Q: What is the target, and where does the binder meet it? I have these sequences.

Target: MSFENCNLKKIDLLDVVFENCNLSNTFFDGGSIYRVEFKNSKLIGVRFDDCILKNVLFKDVLGKYSNFSFSKFKIVSILDSNFENSVFQEVKGDNLVFEYTNLKKANFNGTKLSGIDFTTNNIEGIEIGIDDIRGAIFDVSQAIDLTKLMGIIIK

Starting minibinder: DDDDDVTLREVRLPLNDGEVLVDRARVRRTPDGEVVEVEAVVEVGDITVEVEAPAGAPPRFRITQNDDD

The two are predicted to dock like this:
């Protein structure tokens, strides 16, 4: 029995912890995810499109190629995880936290990043709209990487 | 006996080759918040559903999969 490739569209989850689970390629589209934790789990290619996520934790998660497009976030933390090539396009809400997470090539186009601290994360190749970057926190090395995305040549 | 009963909402997870369904889980706590009774543990294949009820926090379902070990 497996959680892989499951159709959980429009699911209503409340007070659940998934630990040591493989949820890769599972569909949560249109779901309501409240007070849920994903710990030590594989979420490769998982879809959270058009979801509401409130009080959600992702910790020690392999979430490469995951998709959160058009979702609403209220208090979502992604810690010690790998979300390389993930998509956070057009996400609304506040209190989104990333710590010690690989966000290489992640897509944040259309997502306001004000107040989000990226300094502990790998943001190489991250996609960010120029109008969405205001108020986001980066270290010096990350700021240099962002200028390269804008077509600025640094010598 | 001043125990409080808390009923967790149903967990229904349609899977490719079955379903995980826990229809009801009850947790009894002392007035101090200690758990004295848990009425649900479900095992379906390599999937385990337990009730996790730490003191001072609301109870929740903990779903684990033992296939990777």
């Amino acid at each position: 029995m497996s959680f892989e490739n499951c159709n959980l569209k429009k699911i209503d989850l409340l007070d659940v912890v998934f630990e040591n689970c493989n949820l890769s390629n599972t569909f949560f589209d249109g779901g309501s995810i409240y007070r849920v934790e994903f710990k030590n789990s594989k979420l490769i290619g998982v879809r959270f499109d058009d979801c509401i996520l409130k009080n959600v934790l992702f910790k020690d998660v392999l979430g490469k190629y995951s998709n959160f497009s058009f979702s609403k976030f209220k208090i979502v933390s992604i810690l010690d995880s790998n979300f390389e090539n993930s998509v956070f396009q057009e996400v609304k809400g506040d209190n989104l936290v990333f710590e010690y997470t690989n966000l290489k090539k992640a897509n944040f186009n259309g997502t306001k990043l004000s107040g989000i601290d990226f300094t502990t994360n790998n943001i190489e190749g991250i996609e960010i709209g120029i109008d969405d970057i205001r108020g986001a926190i980066f270290d010096v090395s990350q700021a240099i990487d962002l200028t390269k995305l804008m077509g600025i040549i640094i010598k | 006996d001043d125990d409080d009963d808390v009923t967790l909402r149903e967990v229904r997870l349609p899977l490719n080759d079955g379903e995980v369904l826990v229809d009801r889980a009850r947790v009894r706590r002392t007035p101090d918040g200690e758990v004295v009774e848990v009425e649900a543990v479900v095992e379906v294949g390599d999937i385990t559903v337990e009730v996790e009820a730490p003191a001072g926090a609301p109870p929740r379902f903990r779903i684990t999969q033992n296939d990777d070990d």

A: The target is a pentapeptide repeat-containing protein from Eubacteriales. The site lies near its N-terminus, where a strand edge runs beside the hydrophobic F3, V16 and F18. The binder's F61 and I63 pair with that edge through backbone hydrogen bonds to target D15, V17 and E19, while binder strand 1 rests on the hydrophobic side chains. All structures and changes in binding here come from prediction, not measurement.

Q: What do L13M, D46E and R62A do in the first round?

A: They are predicted to impair binding severely. In the starting binder, L13 touches target F3 and F18, D46 grazes target M1, and R62 forms a salt bridge with target E19. The variant has no reliable bound structure, so the cause is unclear. The start remains the working design, against which mutations are compared.

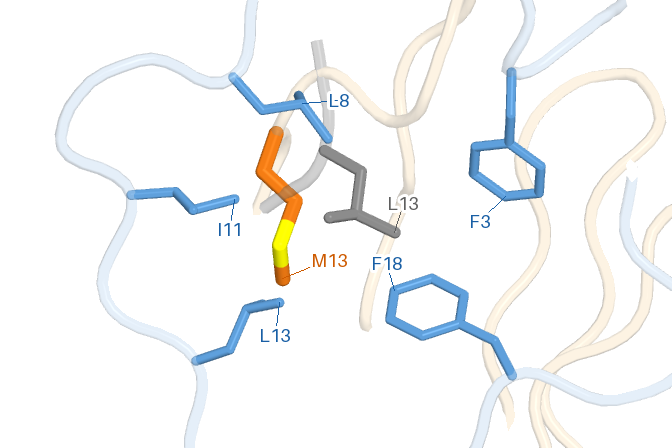
L13M overlaid on the earlier pose near target F3 and F18, with the old side chain gray, the new one orange and target residues blue. Throughout, dashed lines are the polar contacts of just the one model drawn; the text goes by what most predictions agree on, which may be fewer bonds.

Q: What about R9N, N16W and R60F?

A: This set is predicted to impair binding and is dropped. Binder R9 and R60 make salt bridges with target D12 and E37, and binder N16 hydrogen-bonds to the backbone of target E4. The new contacts are uncertain, but removing positive charges beside an acidic surface plausibly contributes.

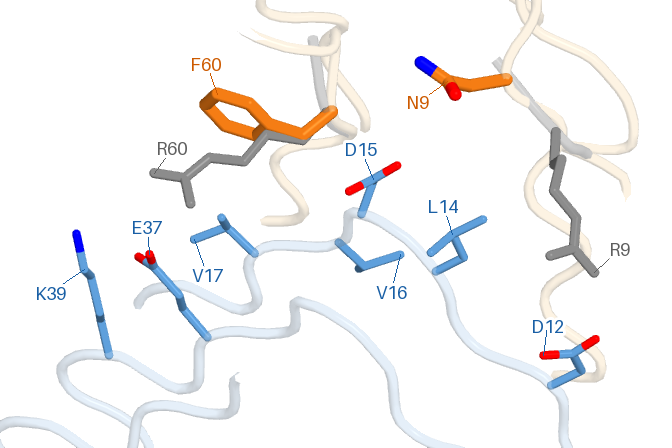
R60F and R9N near target D12, L14, D15 and E37.

Q: And L13I with E39P?

A: The pair is predicted to improve binding and enters the working design. On strand 1, I13 keeps leucine's contacts with target F3 and F18 and adds L8, I11 and L13. Binder V20 also reaches target F3, though binder N16 loses its bond to target E4. Isoleucine may fit this hydrophobic patch better, but P39, in a loop without lasting target contact, could help indirectly.

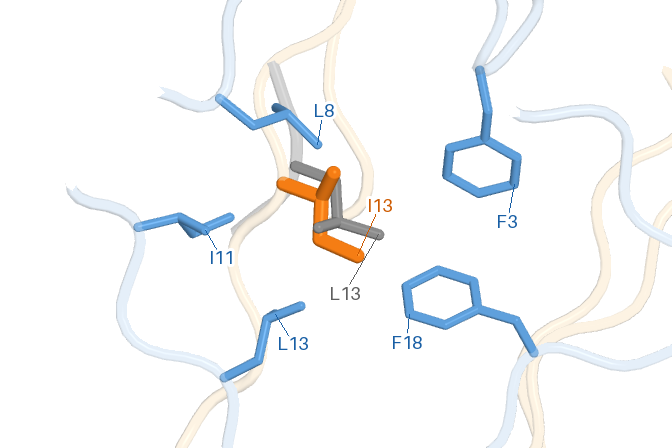
L13I among target F3, L8, I11, L13 and F18.

Q: How do R9Q, G18L and E19D fare?

A: They are predicted to impair binding sharply, with no dependable placement. Binder R9 lies against target L14 and pairs with D12, a salt bridge glutamine cannot make. Binder G18 and E19, on strand 2, only brush target M1. Lost charge or crowding where glycine sits could be responsible.

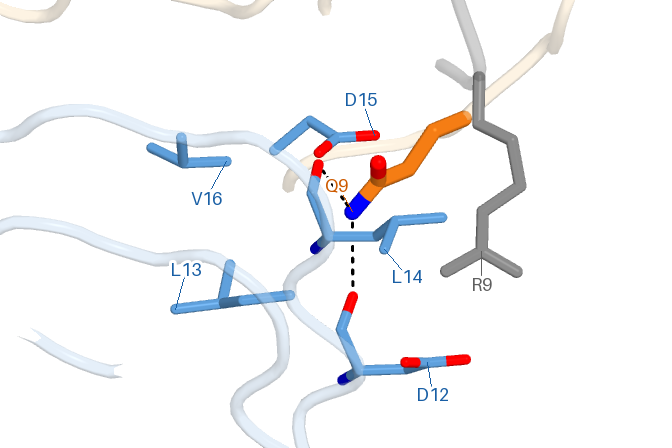
R9Q beside target D12, L14 and D15.

Q: What follows from V44D, D46N and D67A?

A: Binding is predicted to be greatly impaired, and the complex is uncertain. Binder V44, on strand 4, rests against target M1, whereas the two loop aspartates have no stable contact. A charge beside methionine is a suspect, though this round cannot separate the three.

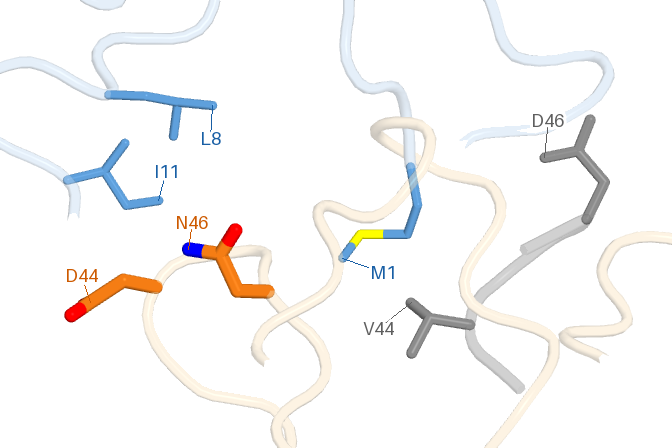
V44D and D46N overlaid on the earlier pose, with target M1, L8 and I11.

Q: What does A40Q do alone?

A: It is predicted to impair binding heavily. Binder A40 sits in a loop with no consistent target contact, and the variant cannot be placed reliably. Contacts don't explain this; perhaps the binder's own fold needs a small residue here.

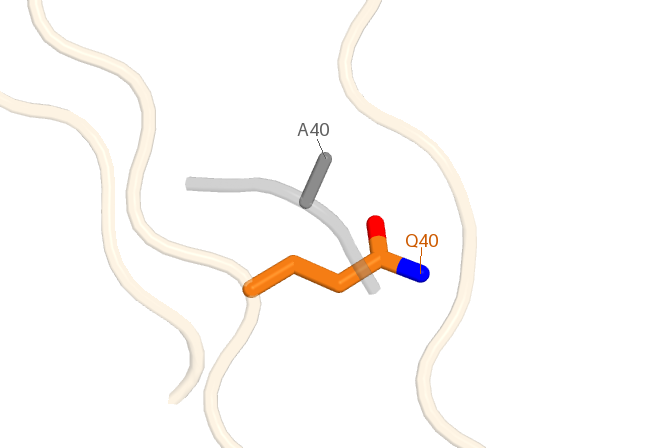
A40Q, with no target residue close enough to draw.

Q: And V44D by itself?

A: That mutation is predicted to impair binding drastically without any others. Valine offers target M1 a nonpolar surface, while aspartate is costly to shield from water and suits strands poorly. Either could explain why no convincing complex emerges.

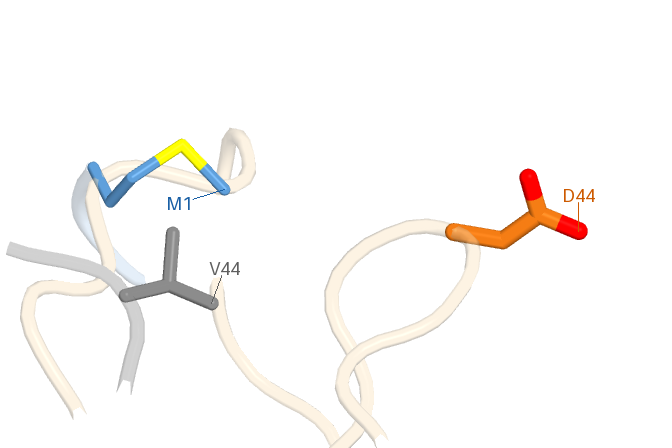
V44D overlaid on the earlier pose beside target M1.

Q: What happens with N16V and R60Y?

A: They are predicted to impair binding, so the working design stays. Binder N16, now bonded to the backbone of target N5, becomes a valine that only skims that loop. On strand 6, Y60 still lies against target D15 and V17 but lacks arginine's salt bridge to E37. Binder I13 also loses target L13. Packing alone seems a poor substitute for those polar contacts.

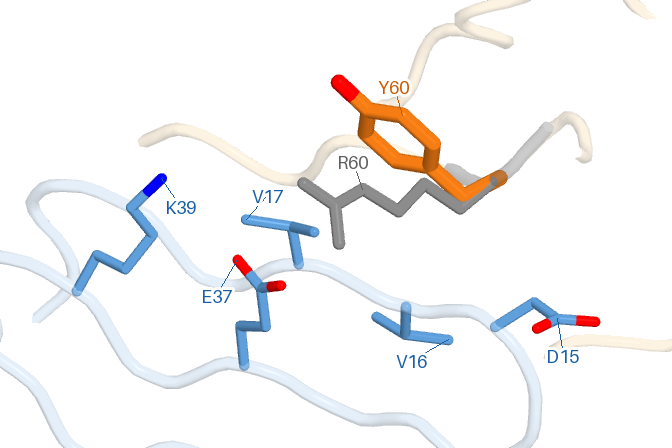
R60Y near target D15, V17, E37 and K39.

Q: How about V38L, E43S and V44D?

A: Together they are predicted to impair binding severely, leaving no trustworthy pose. Binder V38 and E43 have no steady hold on the target. V44D, which replaces the valine against target M1, is damaging alone, and these companions don't rescue it.

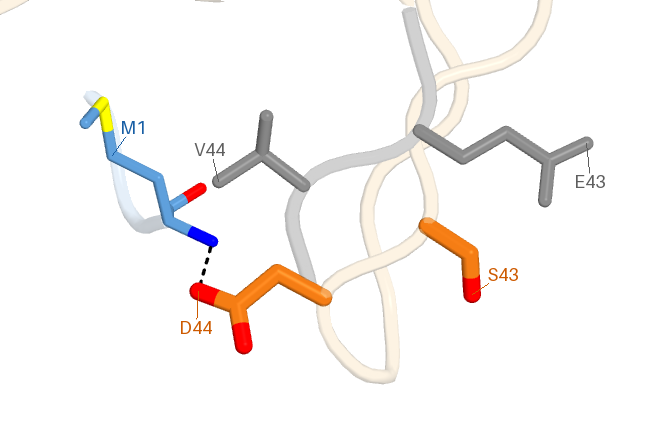
V44D and E43S with target M1.

Q: What do L15I and I63M give?

A: They are predicted to impair binding greatly. Binder L15 touches target M1, F3 and C6, and binder I63 touches target F3, V16 and F18 from the paired strand. Both replacements are hydrophobic, so shape may be the problem, but without a reliable structure neither can be singled out.

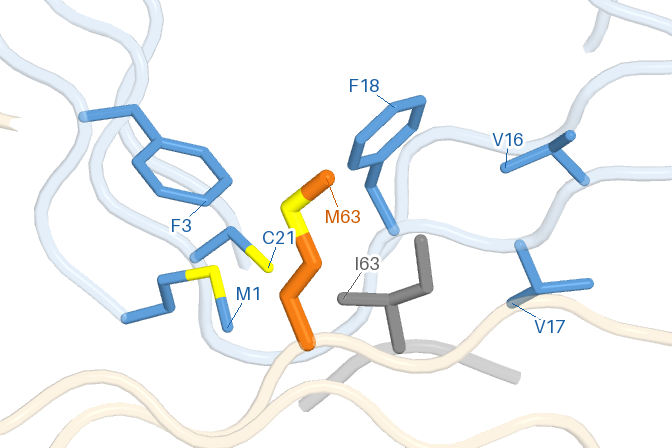
I63M near target F3, V16, F18 and C21.

Q: And the round with E19R, D23A and D46N?

A: These are predicted to improve binding, and all are kept. Binder R19 settles against target M1, which the glutamate hardly reaches. N46 also touches that methionine and hydrogen-bonds to its backbone, where the aspartate has no lasting contact. Binder position 23 stays out of contact. Binder L21 gains target F3, binder R9 trades target D12 and L14 for D15, and binder I13 loses target L13. A closer grip on the N-terminus may explain the gain.

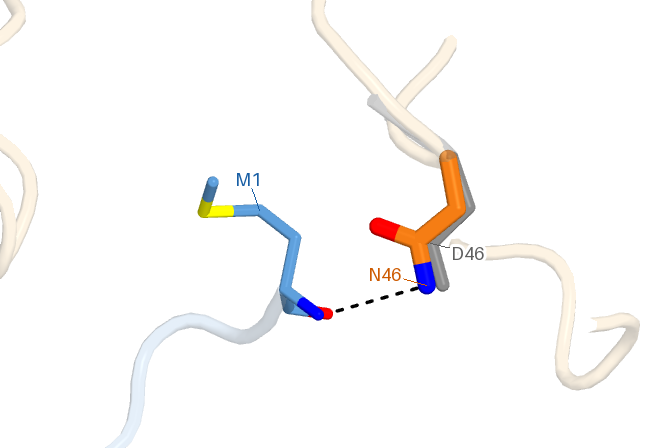
D46N beside target M1.

Q: What comes of V51P, P59A and D67A?

A: This trio is predicted to improve binding too and joins the working design. Binder position 51 has no stable contact either way, 59 still grazes target D15, and 67 loses a faint touch on target N20. Binder I13 regains target L13 and binder P58 meets target R35, while the binder's R9 salt bridge and N46 hydrogen bond disappear. The benefit may be indirect, through backbone shape.

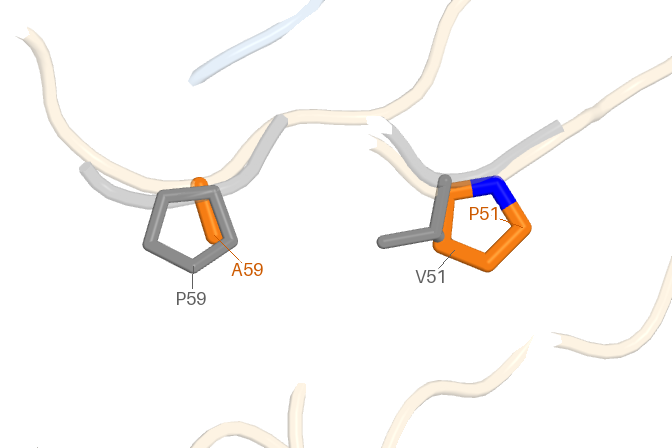
P59A and V51P, with no target residue within drawing range.

Q: What about R9F, N16H and F61I?

A: They are predicted to impair binding sharply, with no credible complex. By now binder R9 only brushes target D15, but binder N16 bonds to the backbone of target E4 and touches C6, a fit histidine may not reproduce. Binder F61 pairs through its backbone, so contacts don't reveal what its ring contributes.

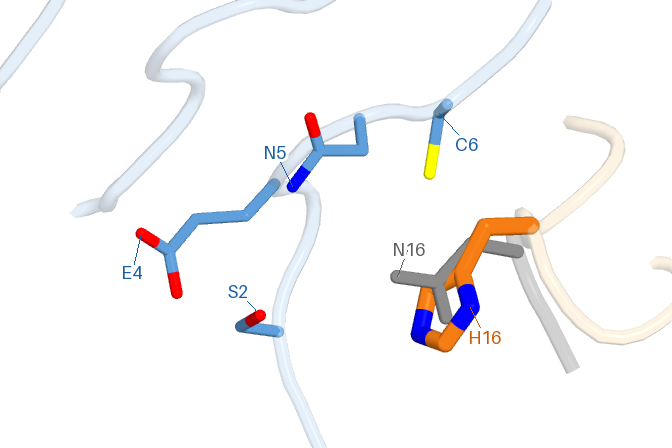
N16H near target S2, E4, N5 and C6.

Q: And N16S, R60V and F61D?

A: Again binding is predicted to be severely impaired, and the new contacts are unknown. Serine may be too short to reach target E4, valine cannot form a salt bridge with target E37, and aspartate may unsettle the binder's pairing strand.

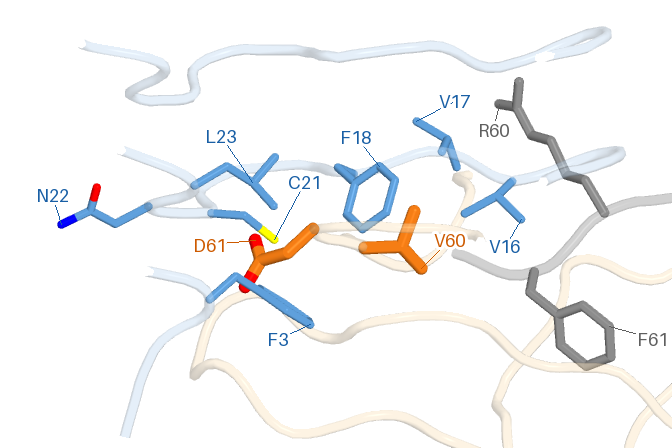
R60V and F61D overlaid on the earlier pose, with target F3, V16, V17 and F18.

Q: How do L15M, D17Y and I63L compare?

A: They are predicted to leave binding about the same and aren't carried forward. Binder L63 preserves the strand pairing and the contacts with target F3, V16 and F18. Binder M15 keeps target F3 and adds M1, which binder position 17 still touches. Binder N16 shifts from target E4 and C6 to S2, and binder L21 loses target F3. Gains and losses appear to balance.

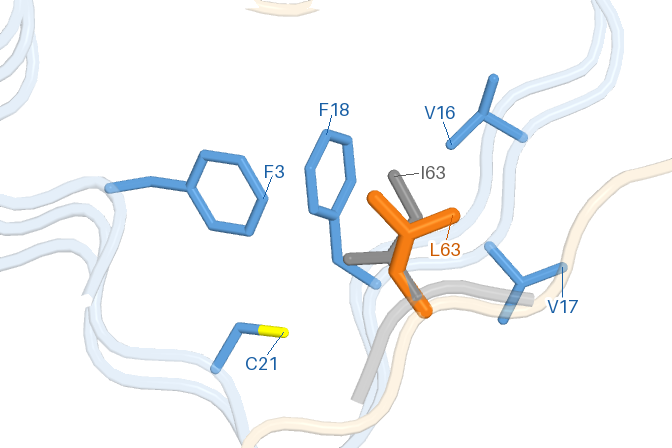
I63L near target F3, V16, V17 and F18.

Q: What does V38D do?

A: It is predicted to improve binding and is kept. Neither side chain at this loop position makes lasting target contact, yet binder N46 regains its packing and hydrogen bond with target M1. Aspartate may suit the loop better, but direct contacts don't explain the result.

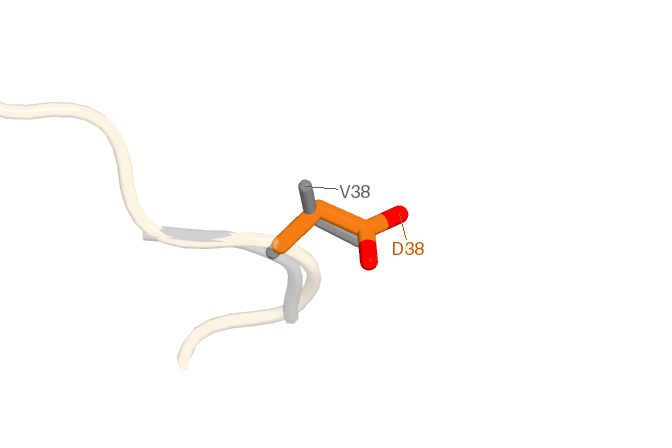
V38D, with no target residue near enough to show.

Q: And P14R, N46V and E52I?

A: They are predicted to impair binding. Binder P14 rests on target L8, which arginine merely grazes. V46 cannot make asparagine's side-chain hydrogen bond to target M1, and binder position 52 loses a light touch on target V17. Binder R9 recovers target D15, but binder P58 and R62 lose target R35 and V17. The losses seem to outweigh that salt bridge.

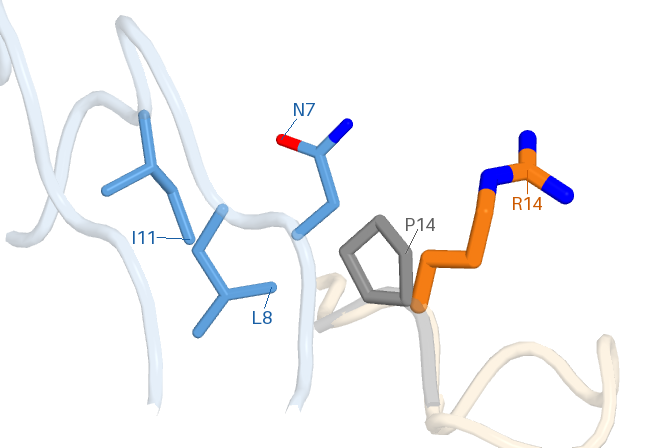
P14R near target N7, L8 and I11.

Q: Which design comes out best?

A: The working design carrying L13I, E19R, D23A, V38D, E39P, D46N, V51P, P59A and D67A. It is predicted to bind far better than the start, with a confidently modelled interface.

Final sequence: DDDDDVTLREVRIPLNDGRVLVARARVRRTPDGEVVEDPAVVEVGNITVEPEAPAGAPARFRITQNADD

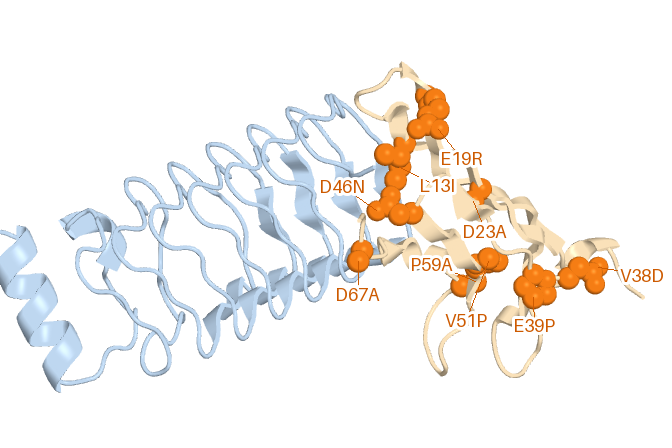
The final complex, with the target pale blue, the binder pale orange and side chains that differ from the start as orange spheres.

Q: So what does this target want from a binder?

A: The predictions favor a strand that pairs with the target's edge through binder positions 61 and 63, backed by hydrophobic cover for target F3 and its neighbours from binder I13, L15, L21, I47 and I63. Shape seems to matter, since L15M with I63L is tolerated alongside D17Y, whereas L15I with I63M is not.

Around that core, they favor binder P14 against target L8, binder R19 against target M1, asparagines at 16 and 46 for the target's backbone, and arginine at 60 for target E37. Most of these preferences are inferred from grouped mutations. The single mutations favor aspartate at binder position 38 and argue against aspartate at 44 or glutamine at 40, so even positions off the interface need care.